Biochemist: A phenylalanine on a strand, amid hydrophobic residues from nearby helices, marks this site on a TIGR01671 family protein from Chryseobacterium.

The target is: MKEIKFRFWDVKEFLFIPWISIRSANLYDYLNKNESINPQQYIGEKDKNGVEIYDGDIFKFYVGSRALRKVIFQSGSFGVVGVTDDREKTFTEFIPFATMNQSLIEQGIYDEINSLIEVVGNIHENPELLKA

The starting 63-residue minibinder is: GLSEEEREELKKKMLVDLKFKDKDYFIIVYLKKHGITDEKEQKEATKDVESVYDELLEEIKNR

This is the structural model for those sequences.
Amino acid sequence: MKEIKFRFWDVKEFLFIPWISIRSANLYDYLNKNESINPQQYIGEKDKNGVEIYDGDIFKFYVGSRALRKVIFQSGSFGVVGVTDDREKTFTEFIPFATMNQSLIEQGIYDEINSLIEVVGNIHENPELLKA
Amino acid sequence: GLSEEEREELKKKMLVDLKFKDKDYFIIVYLKKHGITDEKEQKEATKDVESVYDELLEEIKNR
């Protein structure tokens, strides 16, 4: 069973609060009292280097261009959108991770997409990556 | 480098998925399907695949 956990961005303190720090607290009360705290969910997978992948992470493929992608949750699934400014070389539409994995299987490639990416930052700590 | 025949075949494969896949996806698929693990060979193949992808996008743009 995939682990269900979050990390929390504090917009006032400019830092993440890890899951272990608040998992024993009443999460509803904590978030309700601390409107500056923004949760991001662990997607249940790790990147090629064993780094846990969260909603809002920014990543690249292990080879290829410098094109960056952002992890988002949309339509009931986690997936990716492009974040590069070069619209002609990247697509802007959402693609679920599950769809990408199915495409790899159809190509006879059984590596899961998460094992082919490297997290390089996130939308909170690395906003400069969004303006590439 | 890739022959003209190899380039055209690769373009045909890319065109099928172009809306939903990007340059890096096609590079990864190419490397994996051809078993290319050596770093120098990966860099060379990456340049070839990028060239084909960029050429295909330019052809579509000019339609």

Structural biologist: Every structure and verdict on binding here comes from computation, not measurement.

Biochemist: What do the binder substitutions Ile28Ala and Leu57His do?

Structural biologist: Ile28, on helix 2, rests against target Phe61, while Leu57, on helix 3, grazes target Glu88 and Lys89. The design ranks lower, with no reliable pose. Alanine may leave Phe61 poorly covered, though either substitution could be responsible.

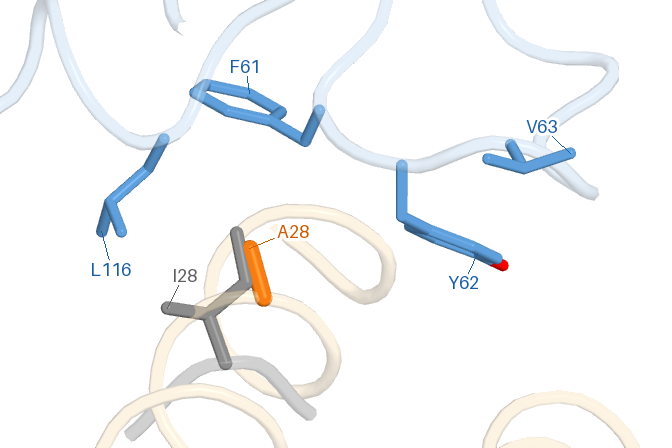
Ile28Ala near target Phe61, with the old side chain gray, the new one orange and target residues blue. Throughout, dashed lines are the polar contacts of just the one model drawn; the text follows the consensus of the predictions, so the two can differ.

Biochemist: And Lys21Ile with Lys32Glu?

Structural biologist: Lys21, on helix 1, hydrogen-bonds to target Ser103, and Lys32, on helix 2, forms a salt bridge with target Asp111. The pair is predicted to impair binding. Placement is uncertain, but glutamate plausibly repels Asp111.

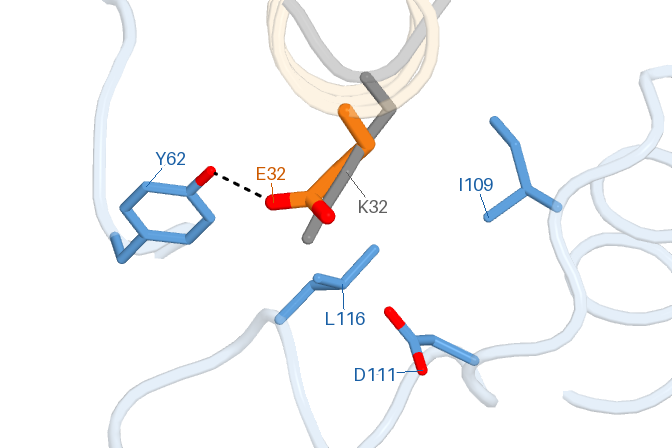
Lys32Glu beside target Ile109 and Asp111.

Biochemist: What about Lys21Leu, Asp24Gly, Val29Phe and Asp54Tyr?

Structural biologist: Besides Lys21's bond, Asp24 engages target Ser65 and Arg69, and Val29 meets target Gln107 and Ile109. Asp54 has no steady partner. This comes out behind in the prediction, without a dependable pose to explain why.

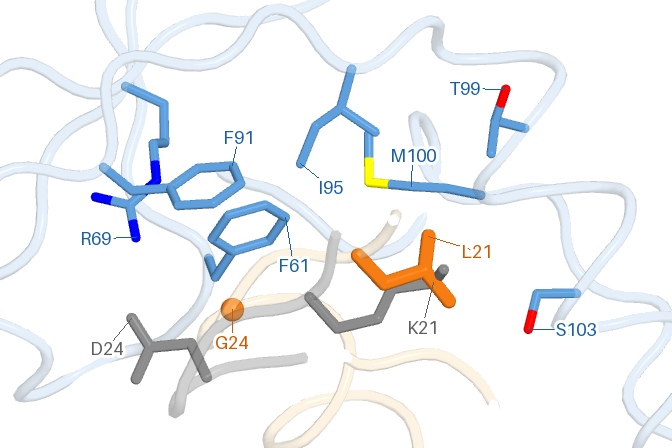
Asp24Gly and Lys21Leu with target Phe61, Arg69 and Ser103.

Biochemist: Lys23Phe and Glu50Asp?

Structural biologist: Both old residues, on helices 2 and 3, only brush target Ser65. The design ranks higher and becomes the best design so far. Phe23 lies against target Lys89, their backbones hydrogen-bonded, and Asp50 pairs with that lysine's charge. Holding it from two helices probably helps. Binder Phe20 also gains target Ile95 and Met100.

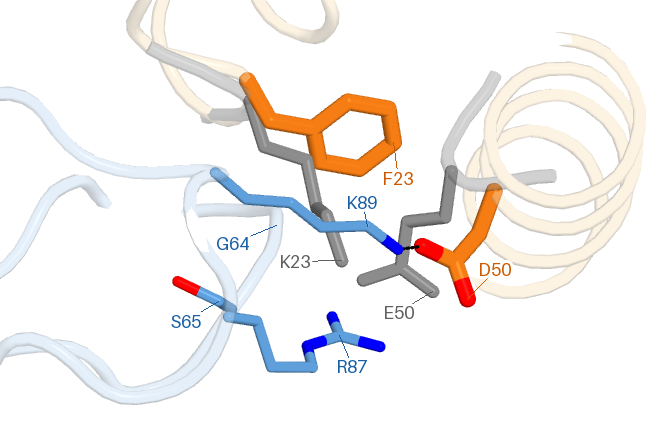
Lys23Phe and Glu50Asp with target Ser65 and Lys89.

Biochemist: From there, Tyr25Leu, Tyr53Phe, Asp54Ser and Leu57Val?

Structural biologist: Tyr25, on helix 2, packs among target Met100, Leu104 and Ile113 and makes hydrogen bonds there. Tyr53 and Asp54 contact target Lys89, while Leu57 lacks a steady partner. The ranking is essentially unchanged, so none is kept. Leu25 still meets Met100 and Leu104, suggesting tyrosine's hydrogen bonds are dispensable.

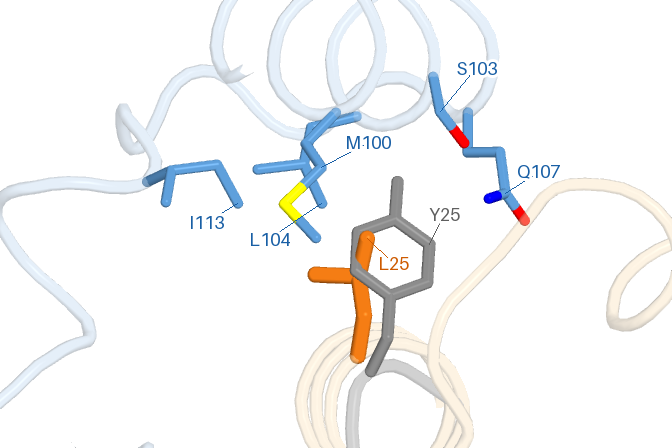
Tyr25Leu among target Met100, Leu104 and Ile113.

Biochemist: Asp17Leu with Asp24Thr?

Structural biologist: Asp17, on helix 1, makes no lasting contact, whereas Asp24 bonds to target Ser65 and Arg69. The design ranks far lower and cannot be placed confidently. Threonine removes the charge, and its branching may crowd the target loop.

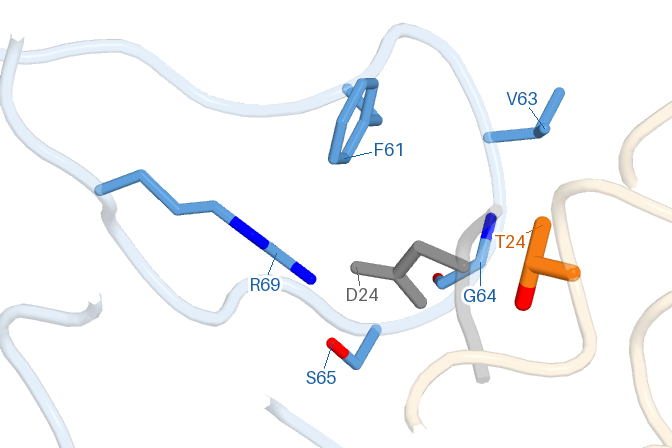
Asp24Thr overlaid on the earlier pose, by target Ser65 and Arg69.

Biochemist: How do Lys19Gln and Phe23Ala fare?

Structural biologist: Lys19 skims target Ser103 and Glu106, and Phe23 leans on target Lys89. The prediction comes out about level, and neither is kept. Ala23 retains the backbone hydrogen bond, so the ring seems unnecessary here.

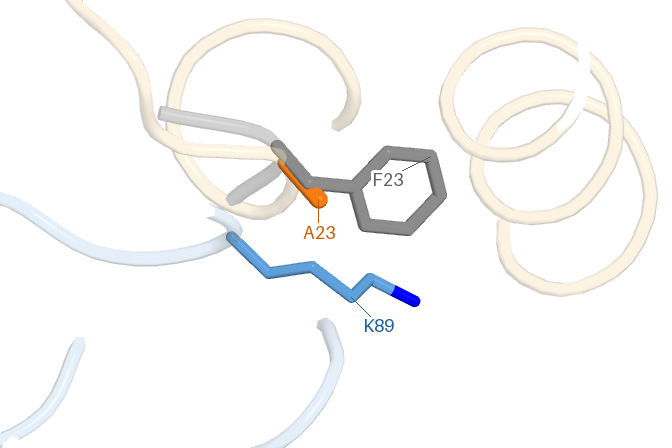
Phe23Ala beside target Lys89.

Biochemist: Phe20Val, Asp22Asn, Phe23Tyr and Lys32Tyr?

Structural biologist: Phe20 covers target Ile95 and Met100, Phe23 meets target Lys89, and Asp22 and Lys32 pair with target Arg69 and Asp111. Together these are predicted to impair binding. The binder shifts, Val20 loses contact, and Asn22 moves to target Phe91. Tyr32 still touches Asp111, but both salt bridges are gone, which may contribute.

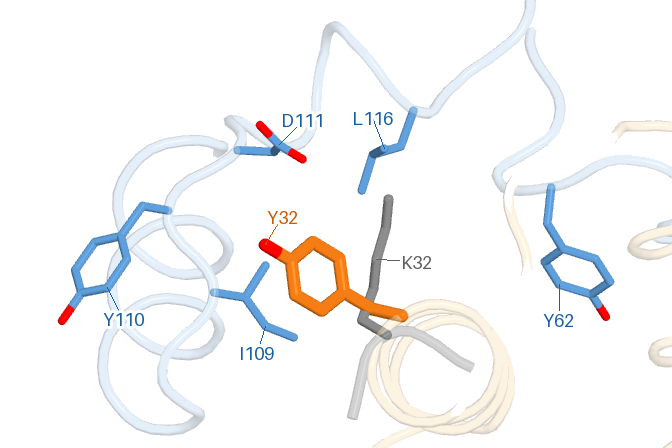
Lys32Tyr near target Ile109 and Asp111.

Biochemist: What of Phe20Ile, Asp24Glu, Tyr25Arg and Ile28Val?

Structural biologist: Phe20 and Tyr25 share target Met100, while Asp24 and Ile28 share target Phe61. This comes out far behind in the prediction, with no trustworthy pose. Putting arginine's charge among hydrophobic residues is one likely cost.

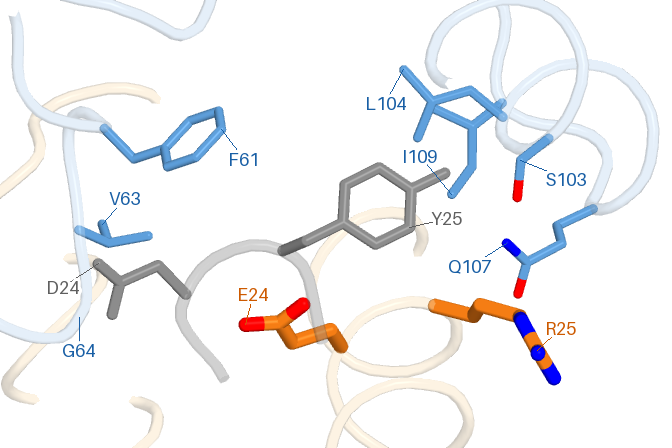
Asp24Glu and Tyr25Arg on the earlier pose, with target Phe61 and Leu104.

Biochemist: Lys19Leu, Lys21Gln, Tyr25His and Asp50Leu?

Structural biologist: The lysines hardly reach the target, but Tyr25 occupies its hydrophobic patch and Asp50 pairs with its Lys89. The design ranks far lower, its placement unresolved. A more polar ring and a lost salt bridge could both matter.

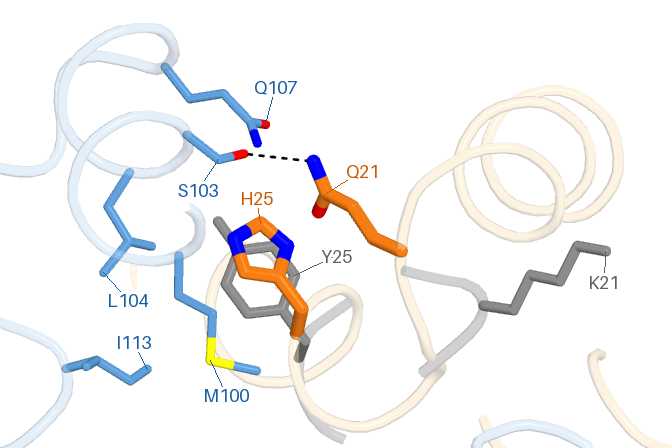
Tyr25His and Lys21Gln with target Met100, Ser103 and Leu104.

Biochemist: And Asp22Glu, Tyr25Ile, Leu31Arg and Lys32Glu?

Structural biologist: The old residues contact target Arg69, Leu104, Val63 and Asp111, respectively. The set is predicted to impair binding severely, and no convincing pose emerges. Glutamate may again repel Asp111, while arginine probably suits Val63 poorly.

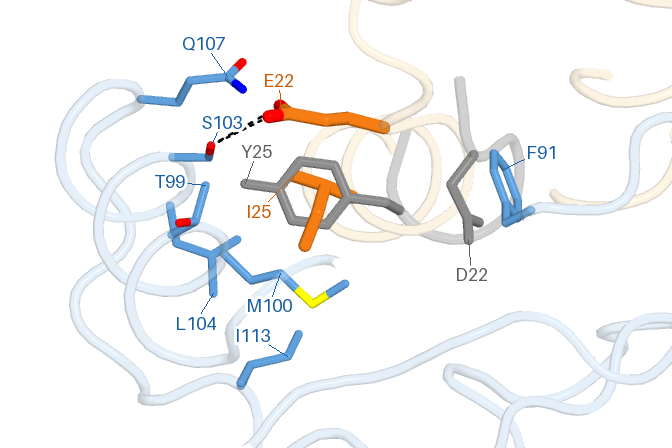
Tyr25Ile and Asp22Glu with target Phe91, Met100 and Leu104.

Biochemist: Phe20Thr, Phe23Ala, Lys33Pro and Gln42Ser?

Structural biologist: The phenylalanines meet target Met100 and Lys89, Lys33 lies against target Gln107, and Gln42 grazes target Tyr62 and Val63. This ranks far lower, with no settled pose. Since Ala23 is tolerated earlier, suspicion falls on proline disrupting helix 2 or on losing Phe20.

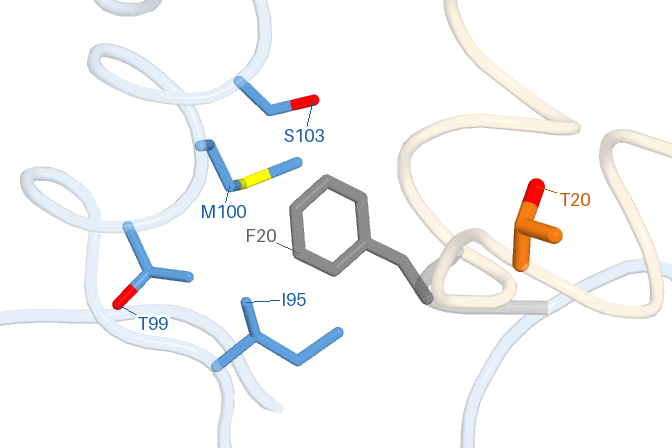
Phe20Thr on the earlier pose, near target Ile95 and Met100.

Biochemist: What about Lys21Met, Asp24Gly, Tyr25Leu and Tyr53Phe?

Structural biologist: Lys21 brushes target Lys89, Tyr53 rests on it, Asp24 bonds to target Ser65 and Arg69, and Tyr25 sits on the hydrophobic patch. This comes out far ahead in the prediction, becoming the best design so far. The binder shifts, with Leu25 against target Phe61, Met100, Leu104 and Ile113, and Phe53 against target Arg87, Glu88 and Phe91. Met21 and Gly24 touch only lightly. Glycine may make room for leucine to settle, but both appear in earlier designs without a gain, so the combination seems to matter.

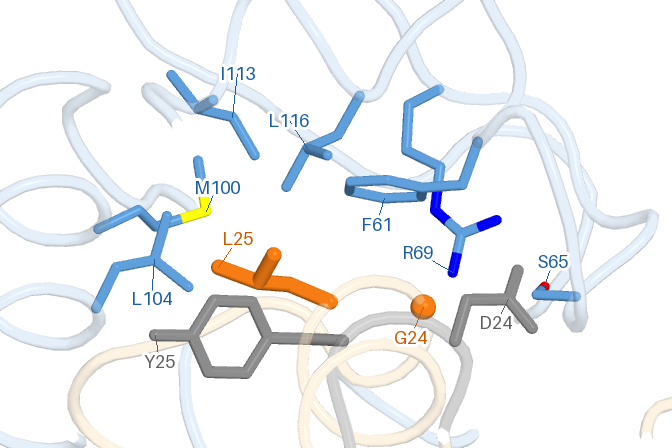
Tyr25Leu and Asp24Gly with target Phe61, Met100, Leu104 and Ile113.

Biochemist: From there, Asp17Glu, Ile27Phe, Phe53Asn and Leu56Trp?

Structural biologist: Asp17 now hydrogen-bonds to target Gln107, Ile27 meets target Ser65, and Phe53 covers target Phe91, which Leu56 skims. The design ranks far lower. Glu17 and Phe27 lose contact, Asn53 bonds to target Glu88, and Trp56 reaches Phe91. Those gains apparently cannot replace the lost contacts.

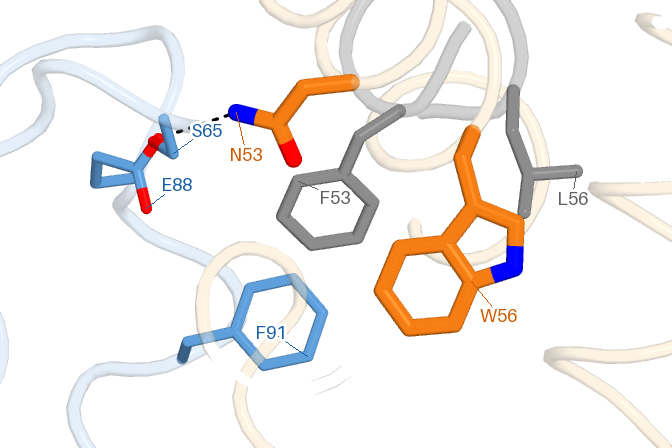
Phe53Asn and Leu56Trp by target Glu88 and Phe91, with the old binder overlaid on the new pose.

Biochemist: Asp22Gly, Gln42Val, Asp54Ser and Leu57Val?

Structural biologist: Asp22, in a loop, pairs with target Arg69 but sits near target Glu88. Gln42 meets target Val63, and Asp54 and Leu57 contact target Arg87. These substitutions are predicted to improve binding and are all kept. Ser54 hydrogen-bonds to Arg87, the valines make glancing contact, and binder Leu56 settles on target Phe91. Gly22 may help by removing repulsion from Glu88.

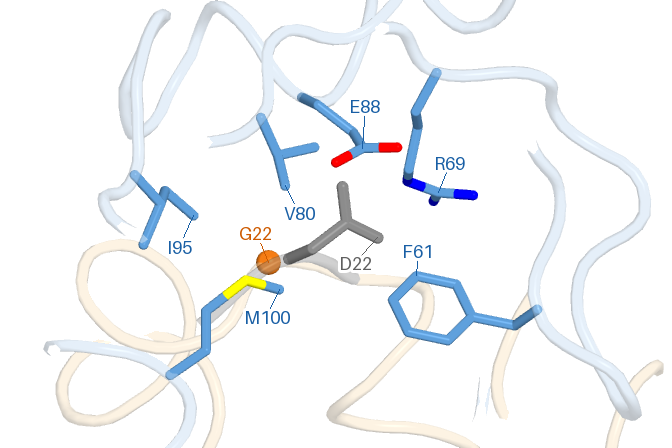
Asp22Gly near target Arg69 and Glu88.

Biochemist: Then Leu15Val, Asp17Asn, Phe23Lys and Phe53Gln?

Structural biologist: Leu15 and Asp17 graze target Phe91 and Gln107, while both phenylalanines press against target Glu88. This falls far behind in the prediction, lacking a reliable pose. Replacing both rings with polar side chains probably sacrifices packing.

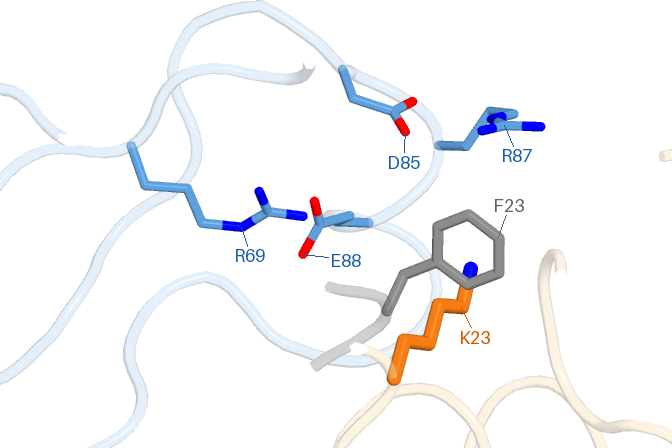
Phe23Lys on the earlier pose, near target Arg69 and Glu88.

Biochemist: And Leu15Trp, Asp17Leu, Val29Phe and Lys32Gly?

Structural biologist: Leu15 and Asp17 are peripheral, but Val29 and Lys32 touch target Ile109, and Lys32 pairs with target Asp111. The design ranks far lower and has no clear placement. Phenylalanine may crowd Ile109, while glycine removes the salt bridge.

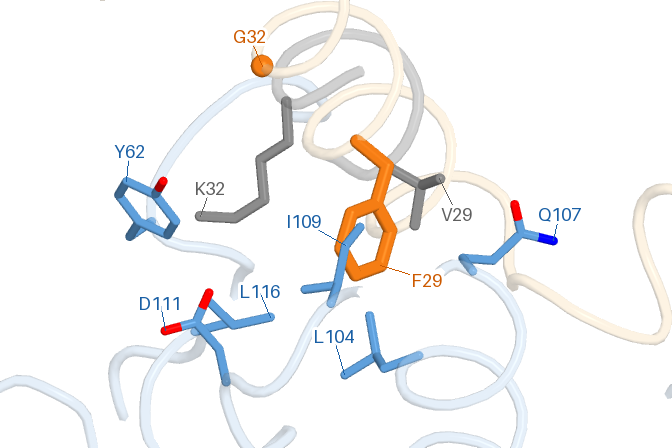
Lys32Gly and Val29Phe on the earlier pose, by target Ile109 and Asp111.

Biochemist: Which design is best overall?

Structural biologist: The one carrying Lys21Met, Asp22Gly, Lys23Phe, Asp24Gly, Tyr25Leu, Gln42Val, Glu50Asp, Tyr53Phe, Asp54Ser and Leu57Val. It ranks far higher than the start, with a confidently predicted interface.

Its sequence is: GLSEEEREELKKKMLVDLKFMGFGLFIIVYLKKHGITDEKEVKEATKDVDSVFSELVEEIKNR

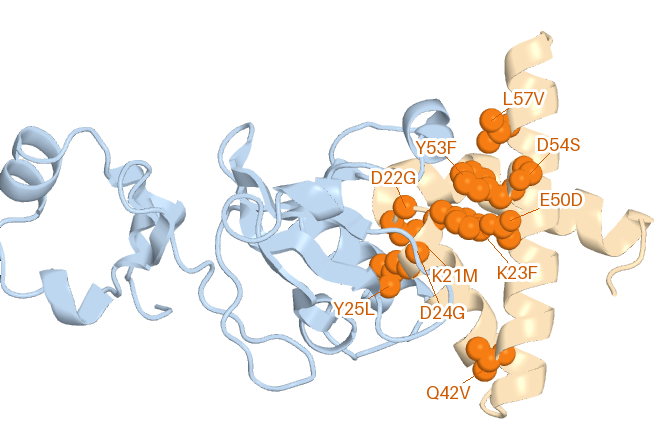
The final complex, with the target pale blue, the binder pale orange and substituted side chains as orange spheres.

Biochemist: So what does this target want from a binder?

Structural biologist: The predictions favor a hydrophobic face on helix 2, with Leu25 and Ile28 around target Phe61, Val29 on target Ile109 and Leu31 on target Val63. Binder Leu18, Phe53, Leu56 and Ile60 form a second patch around target Phe91. Complementary charges flank these, Lys32 facing target Asp111 and Asp50 facing target Arg87, and glycines at binder positions 22 and 24 suit this pose.

Because the substitutions come in groups, individual lessons remain inferences. Still, the predictions favor avoiding an acid at binder position 32, polar replacements for Leu25 or Phe53, extra bulk at 29, smaller side chains at 20 or 28, and proline in helix 2.